A binder at this site on the C6 domain-containing protein from Mesorhabditis belari faced a mixed chemical problem. The target's strands and loops presented oily leucine, methionine and phenylalanine side chains alongside charged residues, asparagines and backbone groups. Covering nonpolar surface releases water favorably, but any polar group covered with it needs a replacement for the hydrogen bonds that water supplied.

Target sequence: MAVAVETTAPCAQCSLDLPTVLTQLDSSYFVPFDNDNVIGYDVDGCAVRNLTCTSNRPNKIRPMIEFNNGTLGTLPGNLTTVTIQLVCNESGSWKMTLFGFTNQIDILSCFGDFSSIFP

Starting design, a 72-residue minibinder: STITIKYKDSNGKIKSAELKEATLSESTLKELESLGLNVDGGQAPVIKQDNKILIYAFKDGKWYKADVEVKN

Backbone model:
Amino acid sequence: MAVAVETTAPCAQCSLDLPTVLTQLDSSYFVPFDNDNVIGYDVDGCAVRNLTCTSNRPNKIRPMIEFNNGTLGTLPGNLTTVTIQLVCNESGSWKMTLFGFTNQIDILSCFGDFSSIFP
Amino acid sequence: STITIKYKDSNGKIKSAELKEATLSESTLKELESLGLNVDGGQAPVIKQDNKILIYAFKDGKWYKADVEVKN
């Protein structure tokens, strides 16, 4: 059977095991992302993926996403969540466009467990 | 007018930046507001662009911006 996406661009086939997500082994603040899934494909057939970072102390401590172990920067959320969108590129890497700039994302960190500072 | 904020550079070091009051494009404003970043005292978004670090902050109902040049 011909695969329904046989002519699909390489940007439809990025691994969901990337970017590397840091865990509680790296920091007590880190948690997995919620709602991490491919939500669709754009007009070029490239996979579009959403990831949500959620605070376990909503309305007290805002969650934050750190990109590429801090080298690209950070994005704080509202009082409960922050959601980012990644788009797969032709080289098999996940890219984020934010404020008009597109950057490859290799590492993600979700600051979402604040039990150590707000029991 | 200007404000000073602190940010973490690419090596993890805390640096200071002076941000100037700015009129932002409609698309940038929509993006910042959809992320809930139009609140005083919130952590500023910090995004790398080419050889610069782009920083936005909101204070007293006004947006501030800086491009901080990255030195190698």
């Amino acid at each position: 059977m011909a695969v329904a996406v046989e002519t699909t661009a390489p940007c439809a086939q990025c691994s969901l095991d990337l970017p590397t997500v840091l865990t509680q082994l790296d920091s007590s603040y880190f948690v997995p992302f919620d709602n991490d899934n491919v939500i669709g494909y754009d007009v070029d057939g490239c996979a579009v993926r959403n990831l949500t970072c959620t605070s376990n102390r909503p309305n007290k401590i805002r969650p934050m996403i750190e990109f590429n172990n801090g080298t690209l920067g950070t994005l704080p959320g509202n009082l409960t969540t922050v959601t980012i969108q990644l788009v797969c590129n032709e080289s098999g890497s996940w890219k984020m466009t934010l404020f008009g700039f597109t950057n490859q994302i290799d590492i993600l960190s979700c600051f979402g467990d604040f039990s150590s500072i707000f029991p | 007018s200007t404000i000073t904020i602190k940010y973490k550079d690419s090596n993890g070091k805390i640096k200071s930046a002076e941000l100037k009051e700015a009129t932002l494009s409609e698309s940038t404003l929509k993006e910042l507001e959809s992320l809930g970043l139009n609140v005083d005292g919130g952590q500023a978004p910090v995004i790398k662009q080419d050889n610069k670090i782009l920083i936005y902050a909101f204070k007293d109902g006004k947006w501030y911006k800086a491009d901080v040049e990255v030195k190698n």

All structures and effects on binding described here were computed, and none was checked by experiment. Each trial made one or more substitutions in the binder and was compared with the baseline, the best design up to that point.

Trial 1 introduced G12R in the binder's second strand and was superior by the score. The starting design had no reliably predicted placement on the target. With arginine, position 12 formed a salt bridge to target E66 and a hydrogen bond to target N69. A long, positive side chain could reach polar partners that glycine could not, which probably helped define an orientation. R12 was carried forward.

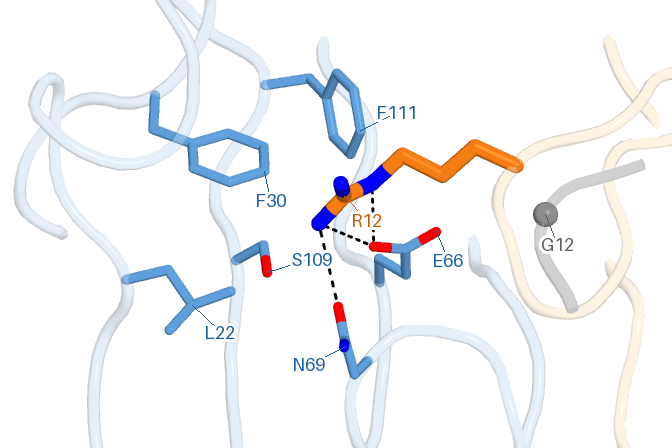
G12R near target E66 and N69, with the old binder laid onto the new pose, the old side chain in gray, the new one in orange and target residues in blue. The close-ups each come from a single predicted structure, whose polar contacts are dashed; the text counts only contacts that most of the models share.

In trial 2, A44G in the third strand also proved superior. Alanine had only grazed target T74 and P76, and glycine grazed P76 alone. The gains came elsewhere: binder K8 formed a salt bridge with target E66, binder Q43 made a backbone hydrogen bond to target R62, and binder P45 settled against target L75. Removing the methyl group may have let the strand sit closer or bend more freely. G44 joined the baseline.

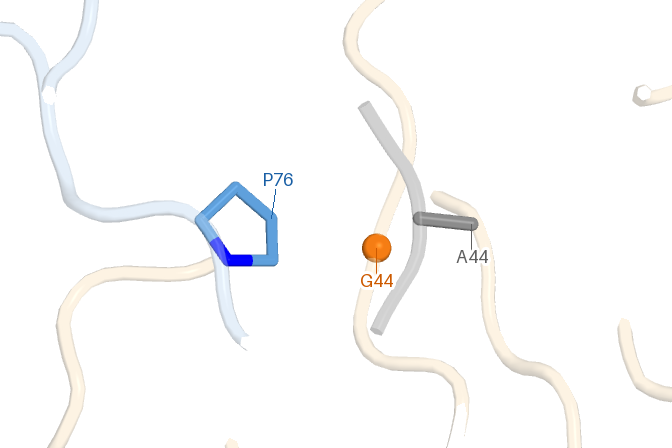
A44G beside target P76.

Trial 3 placed I47F in the same strand, with a superior result. Isoleucine had rested against target L98, F99 and F101. Phenylalanine kept L98 and F99, gave up F101, and reached F67, L72, L75 and M96, while binder L35 gained contact with target L98. The larger ring appeared to fill this nonpolar patch more completely, and it was retained.

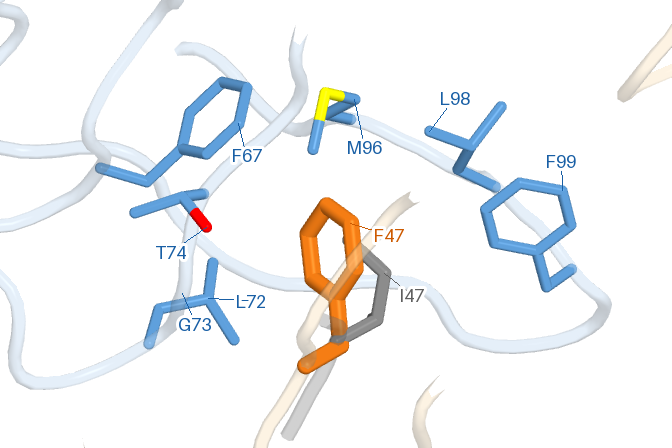
I47F among target F67, L72, M96, L98 and F99.

Trial 4, Q49M in the third strand, was far inferior by the score. Glutamine had lain against target F101 while hydrogen-bonding to target N103. Methionine preserved only the F101 contact. The position seemed to need a polar tip where the oily patch met polar surface, so Q49 stayed.

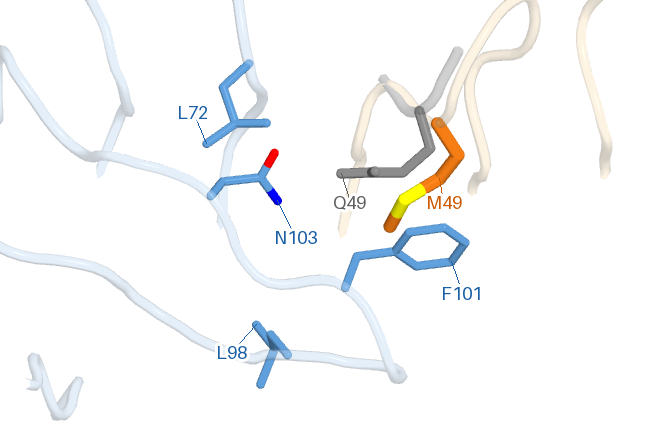
Q49M near target F101 and N103.

E31F, in the binder's first helix, made trial 5 far inferior. Glutamate had leaned on target L98 and F99 and accepted a hydrogen bond from the F99 backbone. Phenylalanine kept both nonpolar contacts and added target L75, but could not make that bond. Surrounding contacts shifted too: binder T28 and L54 gained target F99 and F101, respectively, and binder L35 traded target L98 for a backbone bond with N78. Binder L37 and V39 lost target G77 and N78. The added nonpolar contact apparently did not make up for these losses, and the substitution was dropped.

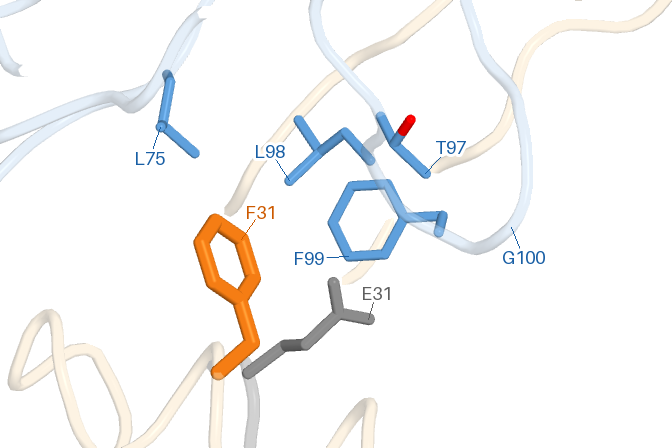
E31F near target L75, L98 and F99.

Trial 6 combined E31M with P45Y in the third strand and came out far inferior. The model could no longer place the binder with confidence. The pair removed both the glutamate's hydrogen bond and the compact proline ring that had nestled against target L75 and F99. Either could have been responsible, and neither substitution was kept.

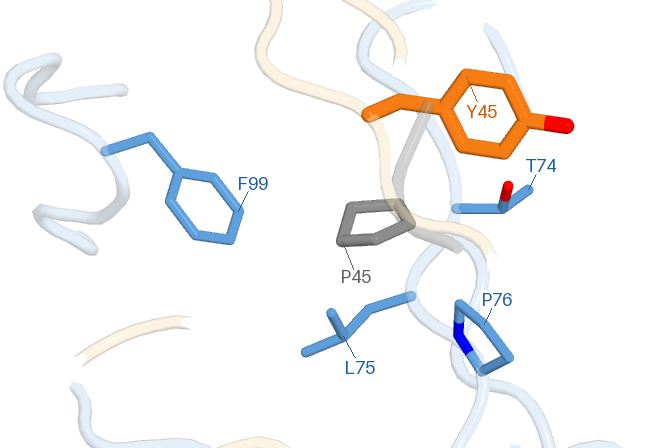
P45Y near target L75, P76 and F99, with the variant laid onto the earlier design's pose.

With E31K, L32V and F47L, trial 7 was far inferior as well, and gave no dependable complex. It reversed the charge at position 31, shortened a helix residue that had touched target F99, and reduced the ring in the nonpolar patch to a leucine. Their separate effects could not be resolved, and the baseline stood.

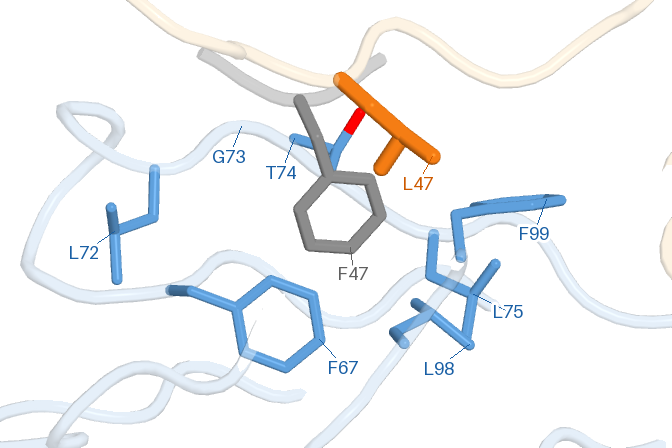
F47L among target F67, L72, L75, L98 and F99.

Trial 8 brought G42Q, P45Y and Q49F into the third strand, for a far inferior score. Binder G42 had only brushed target R62, whereas P45 and Q49 had made firmer contacts. With all three enlarged, no convincing arrangement emerged. Crowding and loss of the glutamine's polar tip were both plausible causes, and the set was discarded.

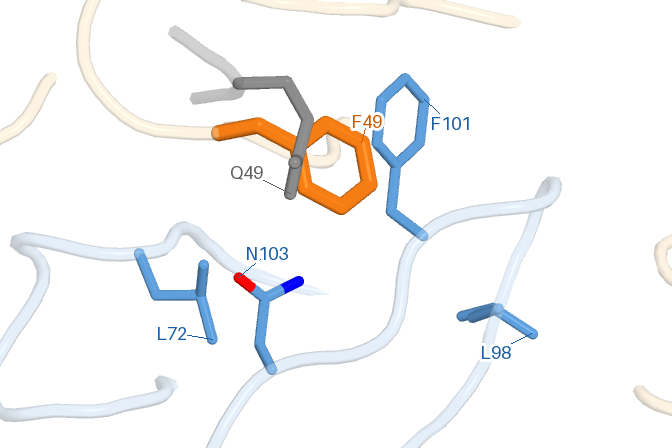
Q49F near target F101 and N103.

Trial 9 tested E31V alone and was far inferior. Valine still touched target L98 and F99, and binder L54 gained target F101, but the hydrogen bond to the F99 backbone was gone. Since small and large nonpolar residues had both fared poorly here, the missing acceptor was a likelier explanation than size. E31 remained.

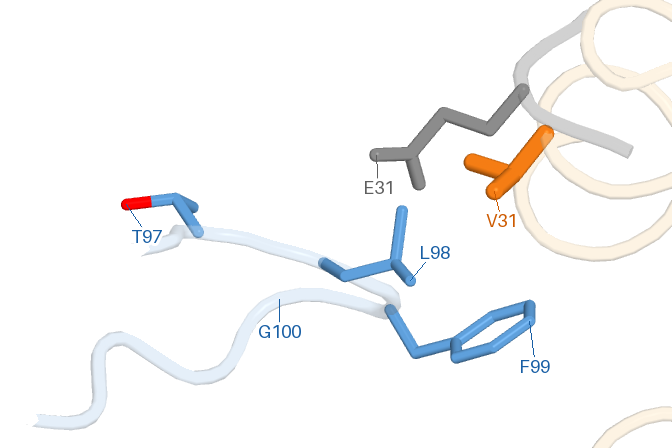
E31V beside target L98 and F99.

The score for trial 10, E31R, was also far inferior, and the binder's placement became uncertain. Arginine is long and polar, but its side chain donates hydrogen bonds and cannot stand in for glutamate as an acceptor for a backbone NH. Polarity alone therefore seemed insufficient beside target F99, and the baseline was unchanged.

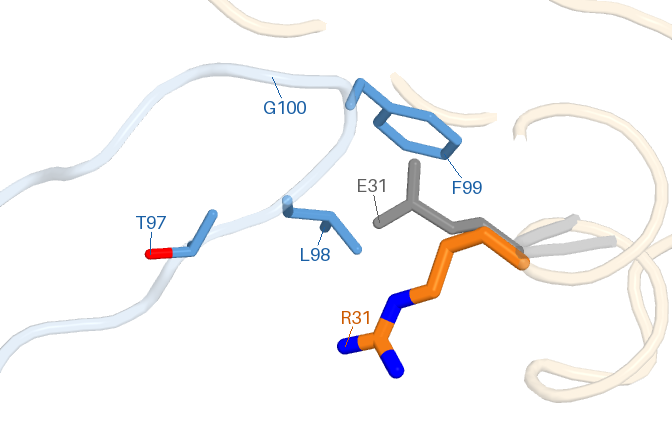
E31R beside target L98, F99 and G100.

Trial 11 joined E31V, P45G and F47G and ranked far inferior, with no reliable pose. Beyond the valine, already unfavorable alone, it stripped away two side chains that had covered target L75 and F99 and probably loosened the third strand. None was adopted.

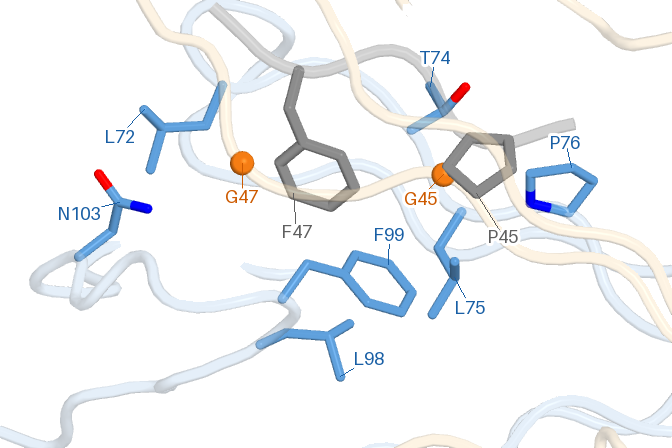
F47G and P45G near target L72, L75, L98 and F99.

In trial 12, G44M was far inferior to the baseline. Methionine, like glycine, only skimmed target P76. Binder Q43 gained contact with P76 but lost its backbone bond to target R62, binder F47 gained target T74, and binder L37 and V39 lost target G77 and N78. Together with the alanine result, this suggested that a side chain here disturbed how its neighbors sat. G44 was kept.

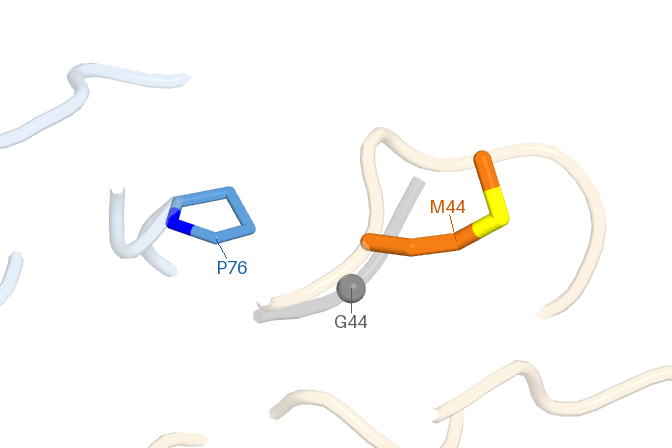
G44M beside target P76.

P45R gave a far inferior design in trial 13. Proline's contacts with target L75 and F99 gave way to a complex that could not be modeled confidently. As a lone substitution, this showed that position 45 mattered in its own right, perhaps because a long, charged residue suited neither the oily surroundings nor the backbone shape that proline imposed. P45 stayed.

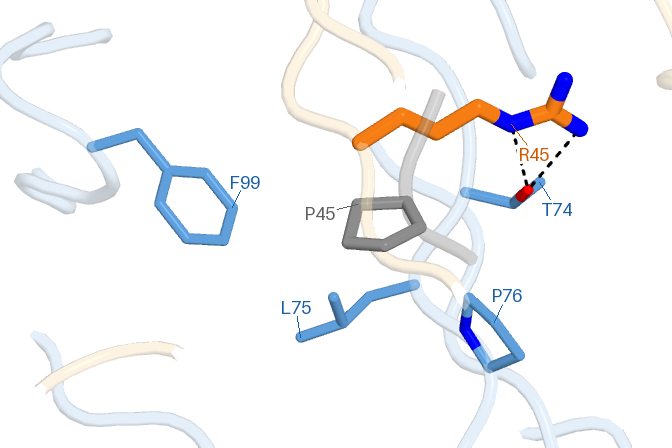
P45R near target L75, P76 and F99.

Trial 14 paired P45N with Y56M in the fourth strand and was far inferior by the score. Both original residues had touched target F99, and the variant had no trustworthy placement. A polar amide in place of proline might have been enough, but the contribution of Y56M was unknown. Both were set aside.

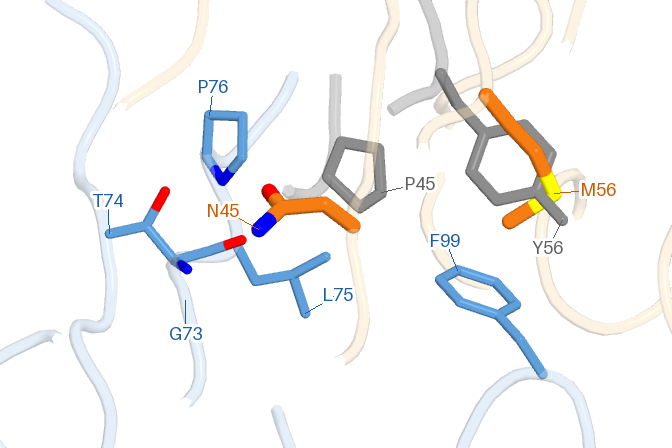
P45N and Y56M near target L75, P76 and F99.

Trial 15, F47A, was far inferior and likewise left the pose undefined. A methyl group could not span the patch from target F67 and M96 to L98 and F99, which supported a need for substantial nonpolar bulk at this position. The baseline retained F47.

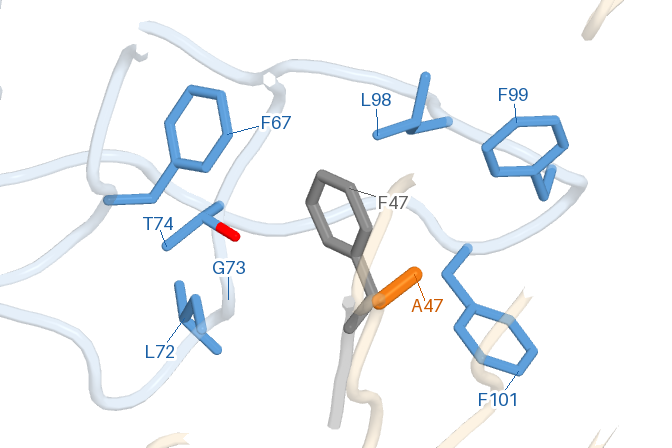
F47A among target F67, L72, L98, F99 and F101.

Trial 16 combined T28I, K48R and Y56L and was superior by the score. In the first helix, isoleucine pressed against target F99, which threonine had scarcely reached. In the third strand, arginine preserved the backbone pairing with target L72 and added a hydrogen bond to the backbone of target G70. L56 made no consistent target contact, so the tyrosine's contact with F99 was dispensable in this combination. Elsewhere, binder R12 and L35 gained close contact with target N69 and F99, respectively, binder F47 exchanged target L72 for F101, and binder L37 lost target P76. Better cover of F99 and the added bond may both have helped, but no substitution was isolated. All three were carried forward.

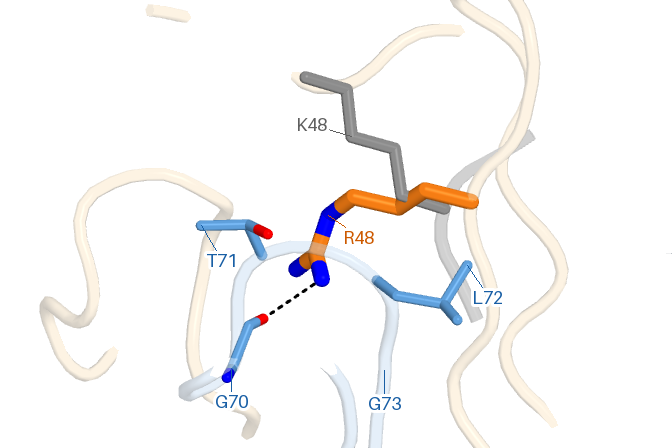
K48R beside target G70, T71 and L72.

Q43K and F47M, both in the third strand, made trial 17 superior to that new baseline. Lysine kept the backbone bond to target R62 but lost the glutamine's contact with target F114. Methionine held target F67, M96, F99 and F101 while releasing L75 and L98. Binder R12 gained target T71, binder V39 gained target R62, and binder L35 lost target F99. Binder Q49 lost its hydrogen bond to target N103, while binder R48 gained a backbone bond to that residue. Flexible methionine may have let the strand settle differently, though the contacts did not clearly explain the gain or divide it between the substitutions. Both were kept.

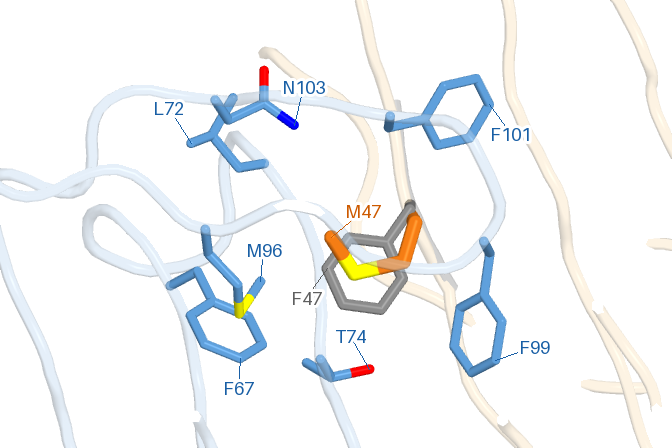
F47M among target F67, M96, F99 and F101.

That design was the best overall, far superior to the start by the score and with a confidently predicted interface. It carried G12R, T28I, Q43K, A44G, I47M, K48R and Y56L.

Final design: STITIKYKDSNRKIKSAELKEATLSESILKELESLGLNVDGGKGPVMRQDNKILILAFKDGKWYKADVEVKN

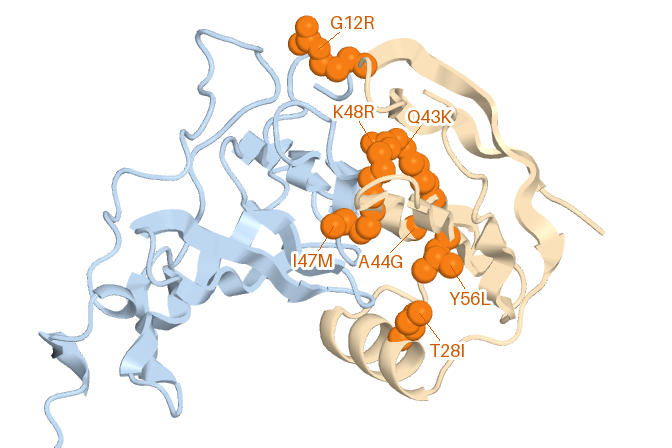
The final complex, with the target in pale blue, the binder in pale orange and side chains that differ from the start as orange spheres.

The predictions favored a binder that surrounded target F99 and its oily neighbors with nonpolar side chains, supplied here by binder I28, L32, L35, P45, M47 and L54. Position 47 did best with a large, far-reaching residue, either phenylalanine or, alongside K43, methionine. Binder V46 and R48 paired through their backbones with target T74 and L72, and glycine was preferred at nearby position 44.

Around that core, the models favored specific polar partners: glutamate at binder position 31 for the target F99 backbone, and glutamine at 49, which ended up against target F101 and bonded to the T102 backbone. Binder K8 supplied the final salt bridge to target E66, with binder R12 lying against target N69 and T71. The changes to avoid, on these predictions, were nonpolar or positive residues at 31, a nonpolar replacement at 49, bulk at 44, replacement of P45, and a small side chain at 47.